# Reshaping a minibinder against methionine synthase

The target is methionine synthase, possibly a single domain of it: MVYGYFPCVSKGDDLILLHDDGSERTRFTFPRQRRGRRLCLADFFRPQESGETDVVGLQVVTVGSRIGEATAELFASDSYRDYLELHGLSVQLAEALAEYWHARVRAELGYAGEDPTAMSDMFALKYRGARFSLGYGACPDLEDRAKIADLLEPERIGVKLSEEFQLHPEQSTDAIVLHHPEAKYFNTGGGRT

The starting design is a 63-residue minibinder: GREEAEALLAYLGSILAAYKKRISSRVTREAYESVLDLAKEIFADYLSDEEIDRIIEEAYRNA

Predicted starting complex, target first:
Amino acid sequence: MVYGYFPCVSKGDDLILLHDDGSERTRFTFPRQRRGRRLCLADFFRPQESGETDVVGLQVVTVGSRIGEATAELFASDSYRDYLELHGLSVQLAEALAEYWHARVRAELGYAGEDPTAMSDMFALKYRGARFSLGYGACPDLEDRAKIADLLEPERIGVKLSEEFQLHPEQSTDAIVLHHPEAKYFNTGGGRT
Amino acid sequence: GREEAEALLAYLGSILAAYKKRISSRVTREAYESVLDLAKEIFADYLSDEEIDRIIEEAYRNA
């Protein structure tokens, strides 16, 4: 796993990541819900006008190249059922690893004391903060993976970004990590009904 | 810590077990060996290779 913490501020729908001198390093622009509470991921961070900086986490996790090679072999040999089942298995493994490493992030940022004691509650996400995977409703723009790759250099763990902004091996996941207590209640940025 | 590592290993073993009836035995073996390799890289400071093998195997058989 590779991960990092970055000083940041929000402005409207933007999350602005900062260099140590306070200048803009990069920014993420997130969709806003069209109905209801009209939430945006940027809302979970301190606004620029507050005069205070906030922190955001970024992470990339992989199950490794061995499973990736096995899935590619199954696809190339038209073993479609085994391919789909191995892919489903690898997604569950990647999510379990991502949750384990997220617990380390909460400890390092200082709010792991709010974690539940039972591991079943931990895997049910009953802790403060949240991971938001890229490509899903709150952060759907896969092009943002290029910014994460520049910041974290995931090739150090054998994870590459394709021209279509896909992670390779496919058994990899990336996330924006929020510490805000309300972040776990924010699940959608799309207009589906 | 060591307790969190043991809990994750047991969970990984149970995930593998959930798929053993759904995929071929060859593919199951590849996934199992890949999880062992990864766990031994991640948890080398907390657990021996033999402890990792045992924890995953127990969870895999008992799930």

Two binder helices lie against a mostly helical target surface. On the first, Leu8, Tyr11, Ile15 and Tyr19 follow the target stretch from Tyr100 to Glu85, and Arg22 forms a salt bridge with that glutamate. Past a short loop, the second helix pairs Glu30 and Asp37 with target Arg66 and rests Phe43 on target Tyr100.

All structures and binding outcomes here are predicted; none is measured.

## The hydrophobic face and its borders

The first round changes the binder with I15E, R22W and I42F. Ile15 packs against target Gln92 and Leu93, Arg22 pairs with target Glu85, and Ile42 grazes target Leu97 and Trp101. The variant ranks far worse. It has no reliable pose, so any explanation is tentative, but a charge beside leucine and a lost salt bridge are both plausible costs.

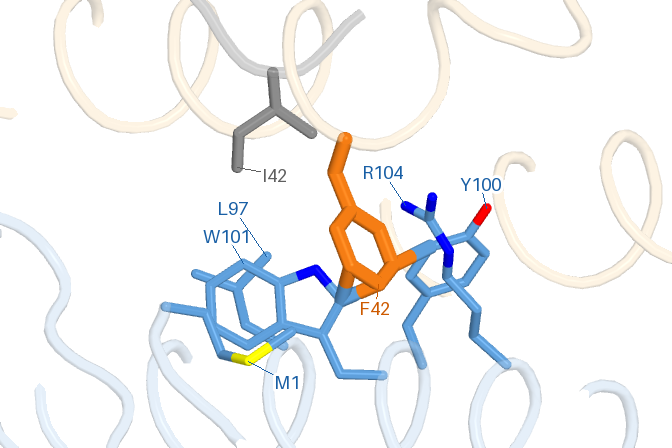
I42F near target Met1, Leu97, Tyr100, Trp101 and Arg104, with the old side chain gray, the new one orange and target residues blue. In every panel, a dashed line is a polar contact in that particular model; the discussion ignores those that don't recur across predictions.

Next come A7D, A31E and L38M. Ala7 touches target Met119, Ala31 skims target Ile67, Leu86 and Leu89, and Leu38 meets target Val63. Computed binding drops sharply. Again the pose is uncertain; two new acids facing hydrophobic side chains may be to blame.

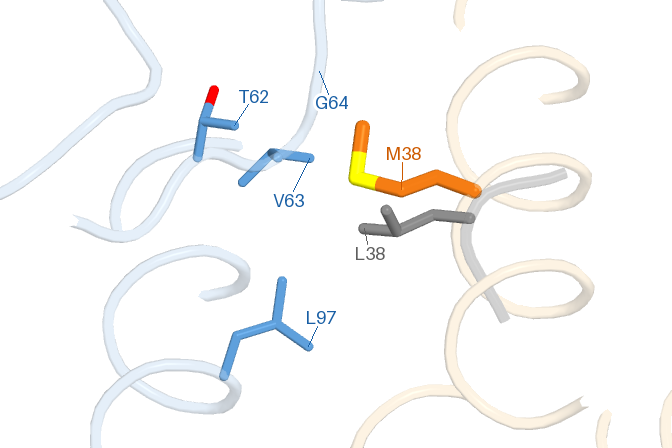
L38M, overlaid on the earlier design's pose, near target Thr62, Val63, Gly64 and Leu97.

## Along the second helix

L12I, E30Q and I42L follow. Leu12 brushes target Leu93 and Ala96, Glu30 pairs with target Arg66, and Ile42 lightly contacts target Leu97 and Trp101. This design ranks worse. Ile12 packs on Leu93 and Leu42 remains marginal, while neutral Gln30 gives up the salt bridge, the likeliest cost.

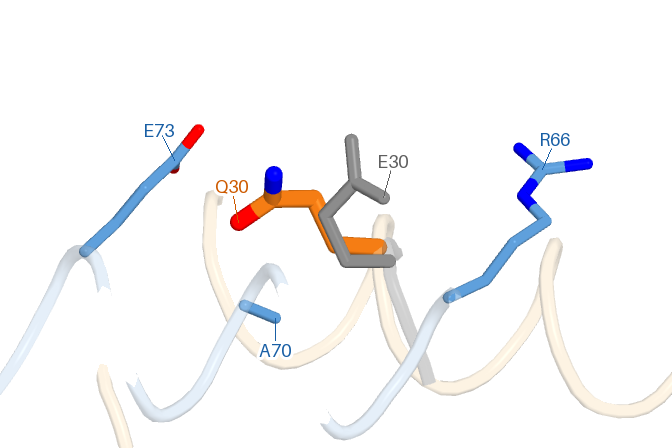
E30Q beside target Arg66, Ala70 and Glu73.

E41R and I42E alter neighbours: Glu41 has no lasting target contact, and Ile42 only its light one. Computed binding goes up, and this becomes the best design so far. Arg41 hydrogen-bonds to the backbone of target Thr62. Glu42 packs on target Met1 and Leu97 and hydrogen-bonds to Trp101 and the Met1 backbone. This edge seems to offer polar partners that isoleucine cannot use, though the two changes cannot be credited separately.

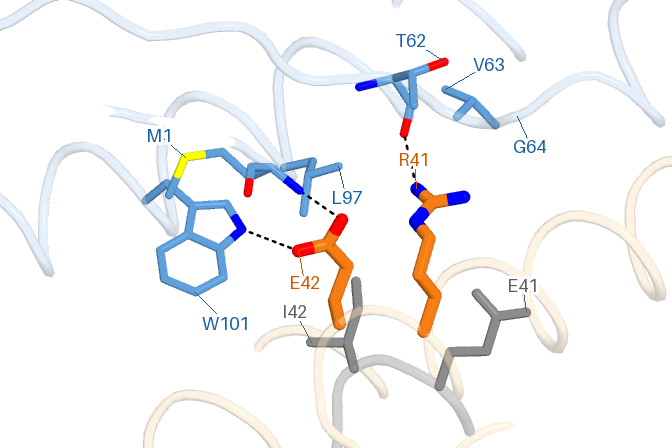
I42E and E41R with target Met1, Thr62, Val63, Gly64, Leu97 and Trp101.

With both carried forward, the next round tries L16Y, A31W and Y46H. Leu16 rests on target Leu89, Ala31 skims target Leu86 and Leu89, and Tyr46 hydrogen-bonds to target Arg104. The result ranks much worse. Trp31 reaches Leu89 and Leu93, but Tyr16 finds no steady partner and His46 loses the hydrogen bond. Binder Ile15 and Tyr19 also shed contacts, suggesting that the added bulk displaces the first helix.

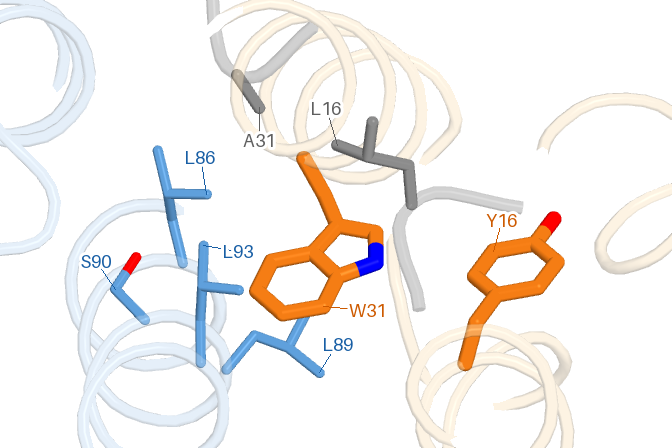
A31W and L16Y near target Leu86, Leu89, Ser90 and Leu93.

## Around target Glu85

Y19F is paired with E33K. Tyr19 lies on target Glu85, Gly88 and Leu89 and hydrogen-bonds to Gln92; Glu33 lies against target Arg66. Computed binding falls steeply. Phe19 still packs but has no hydroxyl to offer Gln92, and Lys33 puts a positive charge beside arginine. Either could hurt.

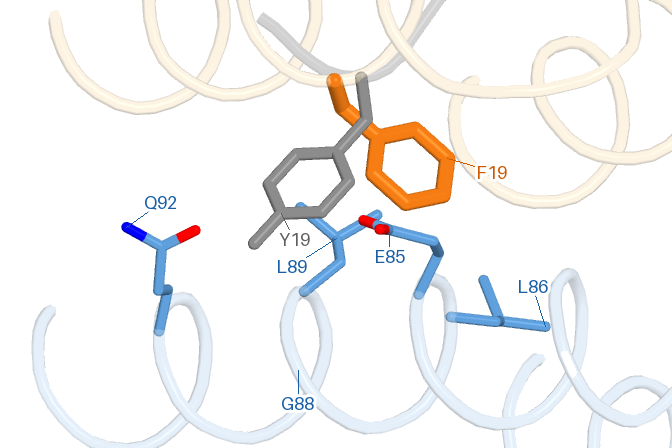
Y19F among target Glu85, Leu86, Gly88, Leu89 and Gln92.

R22Y and E33T replace the arginine paired with target Glu85 and the glutamate beside target Arg66. The pair ranks far worse. Both new residues still touch those partners, but Tyr22 loses the salt bridge and a backbone hydrogen bond to target Arg81. Packing alone probably cannot replace complementary charge here.

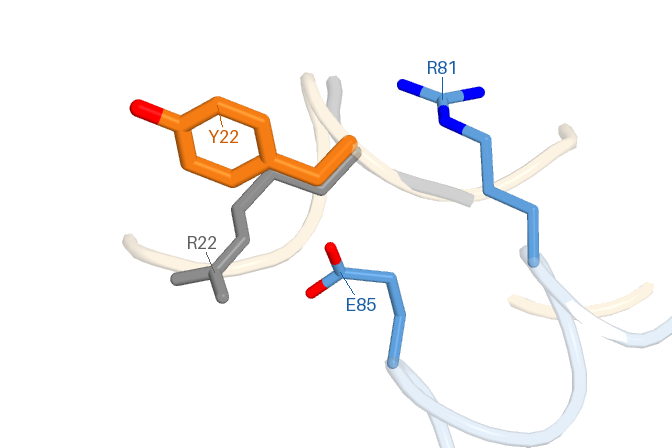
R22Y beside target Arg81 and Glu85.

I23L stands alone, in the loop where Ile23 contacts target Asp82 and Glu85. It ranks better and joins the best design so far. Leu23 keeps Glu85 and trades Asp82 for Leu86. Branching farther from the backbone seems to bring the side chain to a more suitable, hydrophobic partner, even though a few contacts elsewhere lapse.

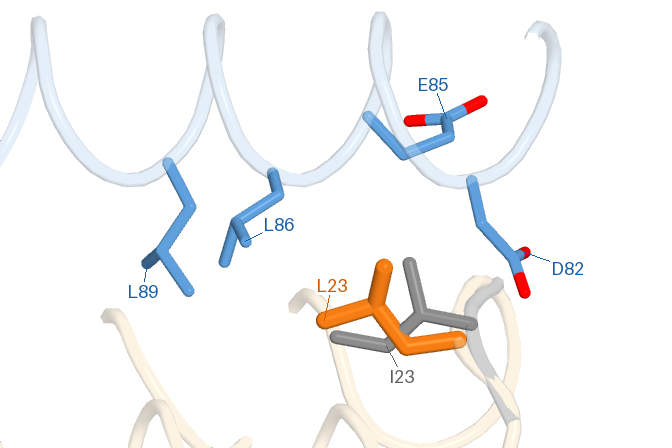
I23L with target Asp82, Glu85, Leu86 and Leu89.

## From target Gln92 to Arg104

L8V and E33S shorten two side chains: Leu8, on target Ala96 and Tyr100, and Glu33, on target Arg66. Computed binding goes down. Val8 keeps only Tyr100 and Ser33 hardly reaches Arg66, so lost reach at either site may explain it.

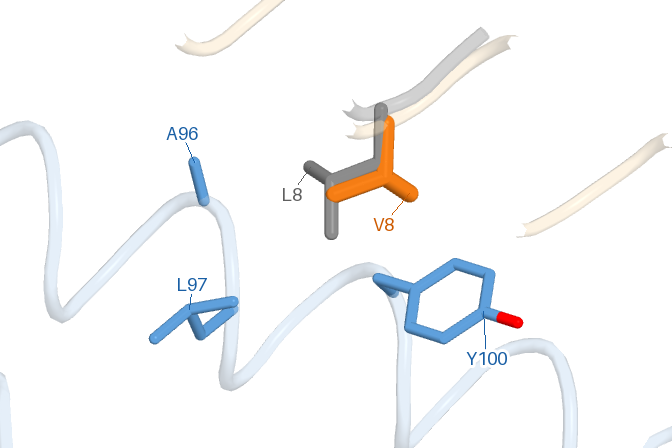
L8V facing target Ala96, Leu97 and Tyr100.

Another round makes only I15A, where isoleucine packs against target Gln92 and Leu93. The design ranks worse. Ala15 barely reaches either, and binder Tyr19 loses its hydrogen bond to Gln92. The larger side chain likely fills space and steadies its neighbour.

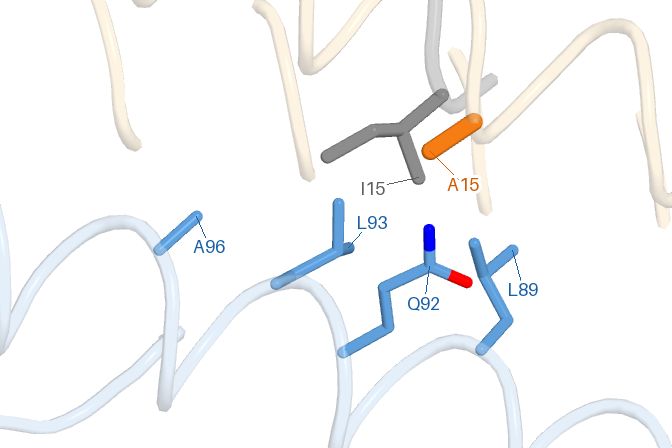
I15A near target Leu89, Gln92, Leu93 and Ala96.

F43W and Y46W replace Phe43, which sits on target Tyr100, and Tyr46, the partner of target Arg104. Computed binding declines. Trp43 adds packing on target Leu97 and a hydrogen bond to Tyr100, while Trp46 only grazes Arg104. Losing the bond to Arg104 may outweigh those gains.

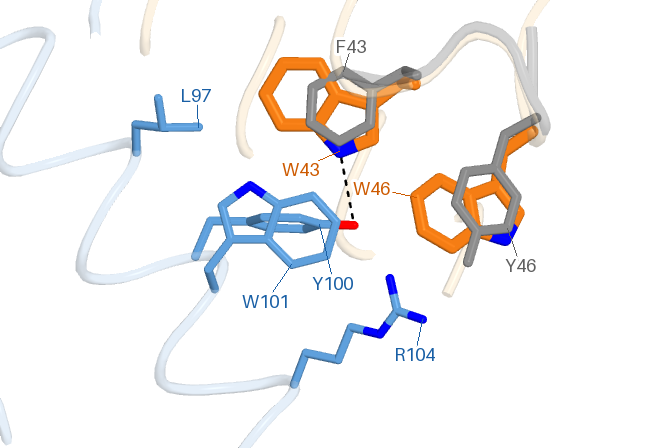
F43W and Y46W with target Leu97, Tyr100, Trp101 and Arg104.

R22L comes with E42I, which restores the starting residue. Arg22 pairs with target Glu85, and Glu42 hydrogen-bonds to target Met1 and Trp101. The ranking is far worse. Leu22 merely packs on Glu85 and Ile42 scarcely touches the target, so two polar anchors vanish together, the probable cause.

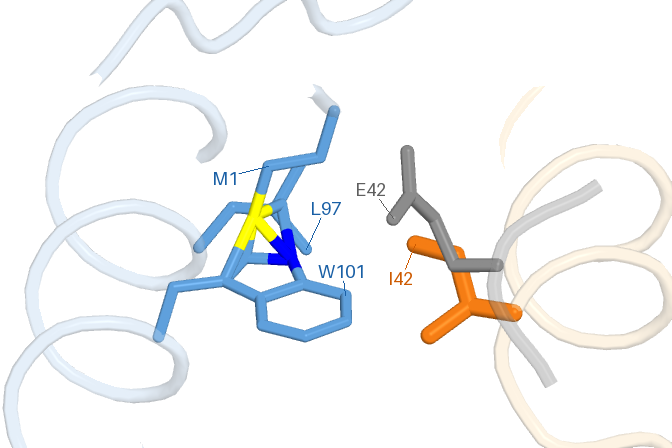
E42I near target Met1, Leu97 and Trp101.

Then come L8F, L38M and Y46E. Leu8 contacts target Ala96 and Tyr100, Leu38 now rests on target Leu97, and Tyr46 hydrogen-bonds to target Arg104. Computed binding rises, and all three changes are kept. Phe8 adds Leu97 to its contacts, Met38 spans target Val63 and Leu97, and Glu46 forms a salt bridge with Arg104. Fuller packing and charge pairing could each contribute. L38M also appeared in a variant that fared poorly, a reminder that a combined result does not judge each change.

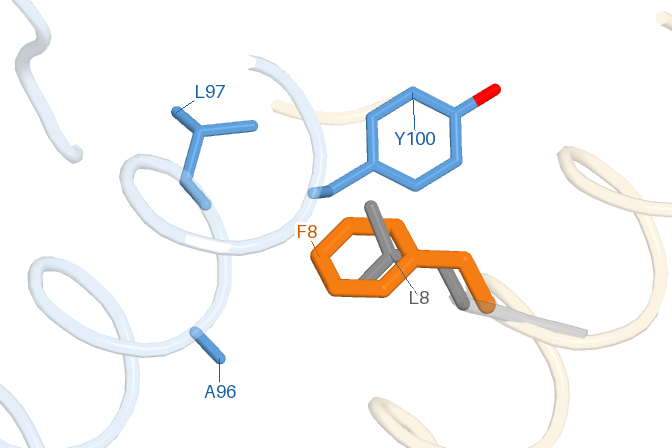
L8F against target Ala96, Leu97 and Tyr100.

## The edges of the interface

The next round combines E4Q, R22I and E42L. Glu4 brushes target Tyr100, Arg22 bridges to target Glu85, and Glu42 bonds to target Met1 and Trp101. It ranks far below the best design so far. Gln4 stays peripheral, while Ile22 and Leu42 pack on Glu85 and Trp101 respectively. Their lost polar bonds probably account for the fall.

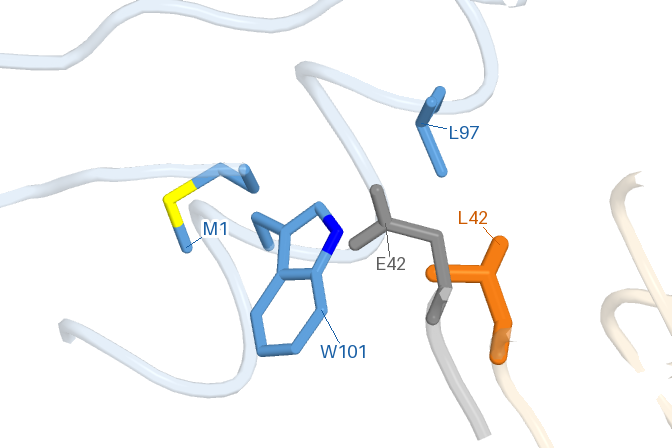
E42L beside target Met1, Leu97 and Trp101.

A5R, Y11H and E42R arrive together. Ala5 skims target Tyr100, Tyr11 covers target Ala96 and Phe123, and Glu42 holds its two hydrogen bonds. Computed binding goes far down. Arg5 gains packing on Tyr100, but His11 loses Ala96. Arg42 forfeits both bonds and sits near target Arg104, where like charges probably repel.

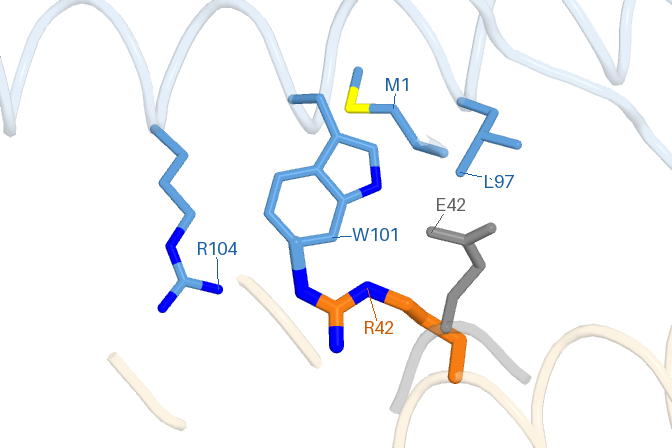
E42R near target Met1, Leu97, Trp101 and Arg104.

## What the target asks of a binder

The best design overall carries L8F, I23L, L38M, E41R, I42E and Y46E. It ranks far better than the start, with a confidently predicted interface: GREEAEAFLAYLGSILAAYKKRLSSRVTREAYESVLDMAKREFADELSDEEIDRIIEEAYRNA

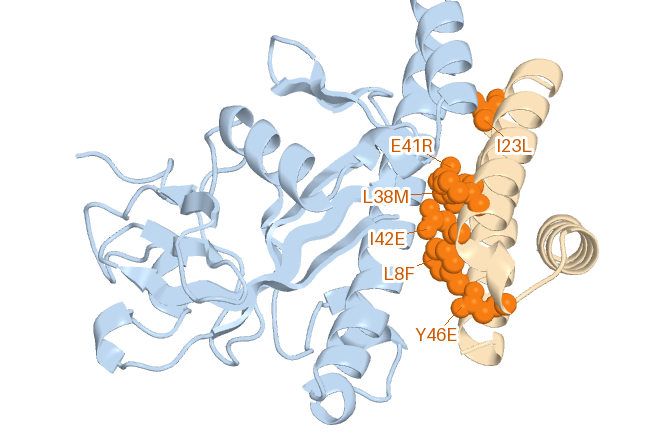
The final complex, with the target pale blue, the binder pale orange and side chains that differ from the start as orange spheres.

The predictions favor a well-filled hydrophobic centre. Binder Phe8, Tyr11, Met38 and Phe43 cover the patch around target Ala96, Leu97 and Tyr100. Position 15 prefers isoleucine to alanine, and position 23 prefers leucine, facing target Leu86. Only those two preferences rest on single changes.

Around that centre, they favor matched polar partners: binder Tyr19 for target Gln92, Arg22 for Glu85, Glu30 and Asp37 for Arg66, Arg41 for the Thr62 backbone, Glu42 for Met1 and Trp101, and Glu46 for Arg104.

The predictions argue against acids facing the hydrophobic patches, positive charges near target Arg66 or Arg104, shrinking well-packed side chains, and trading polar anchors for hydrophobic bulk.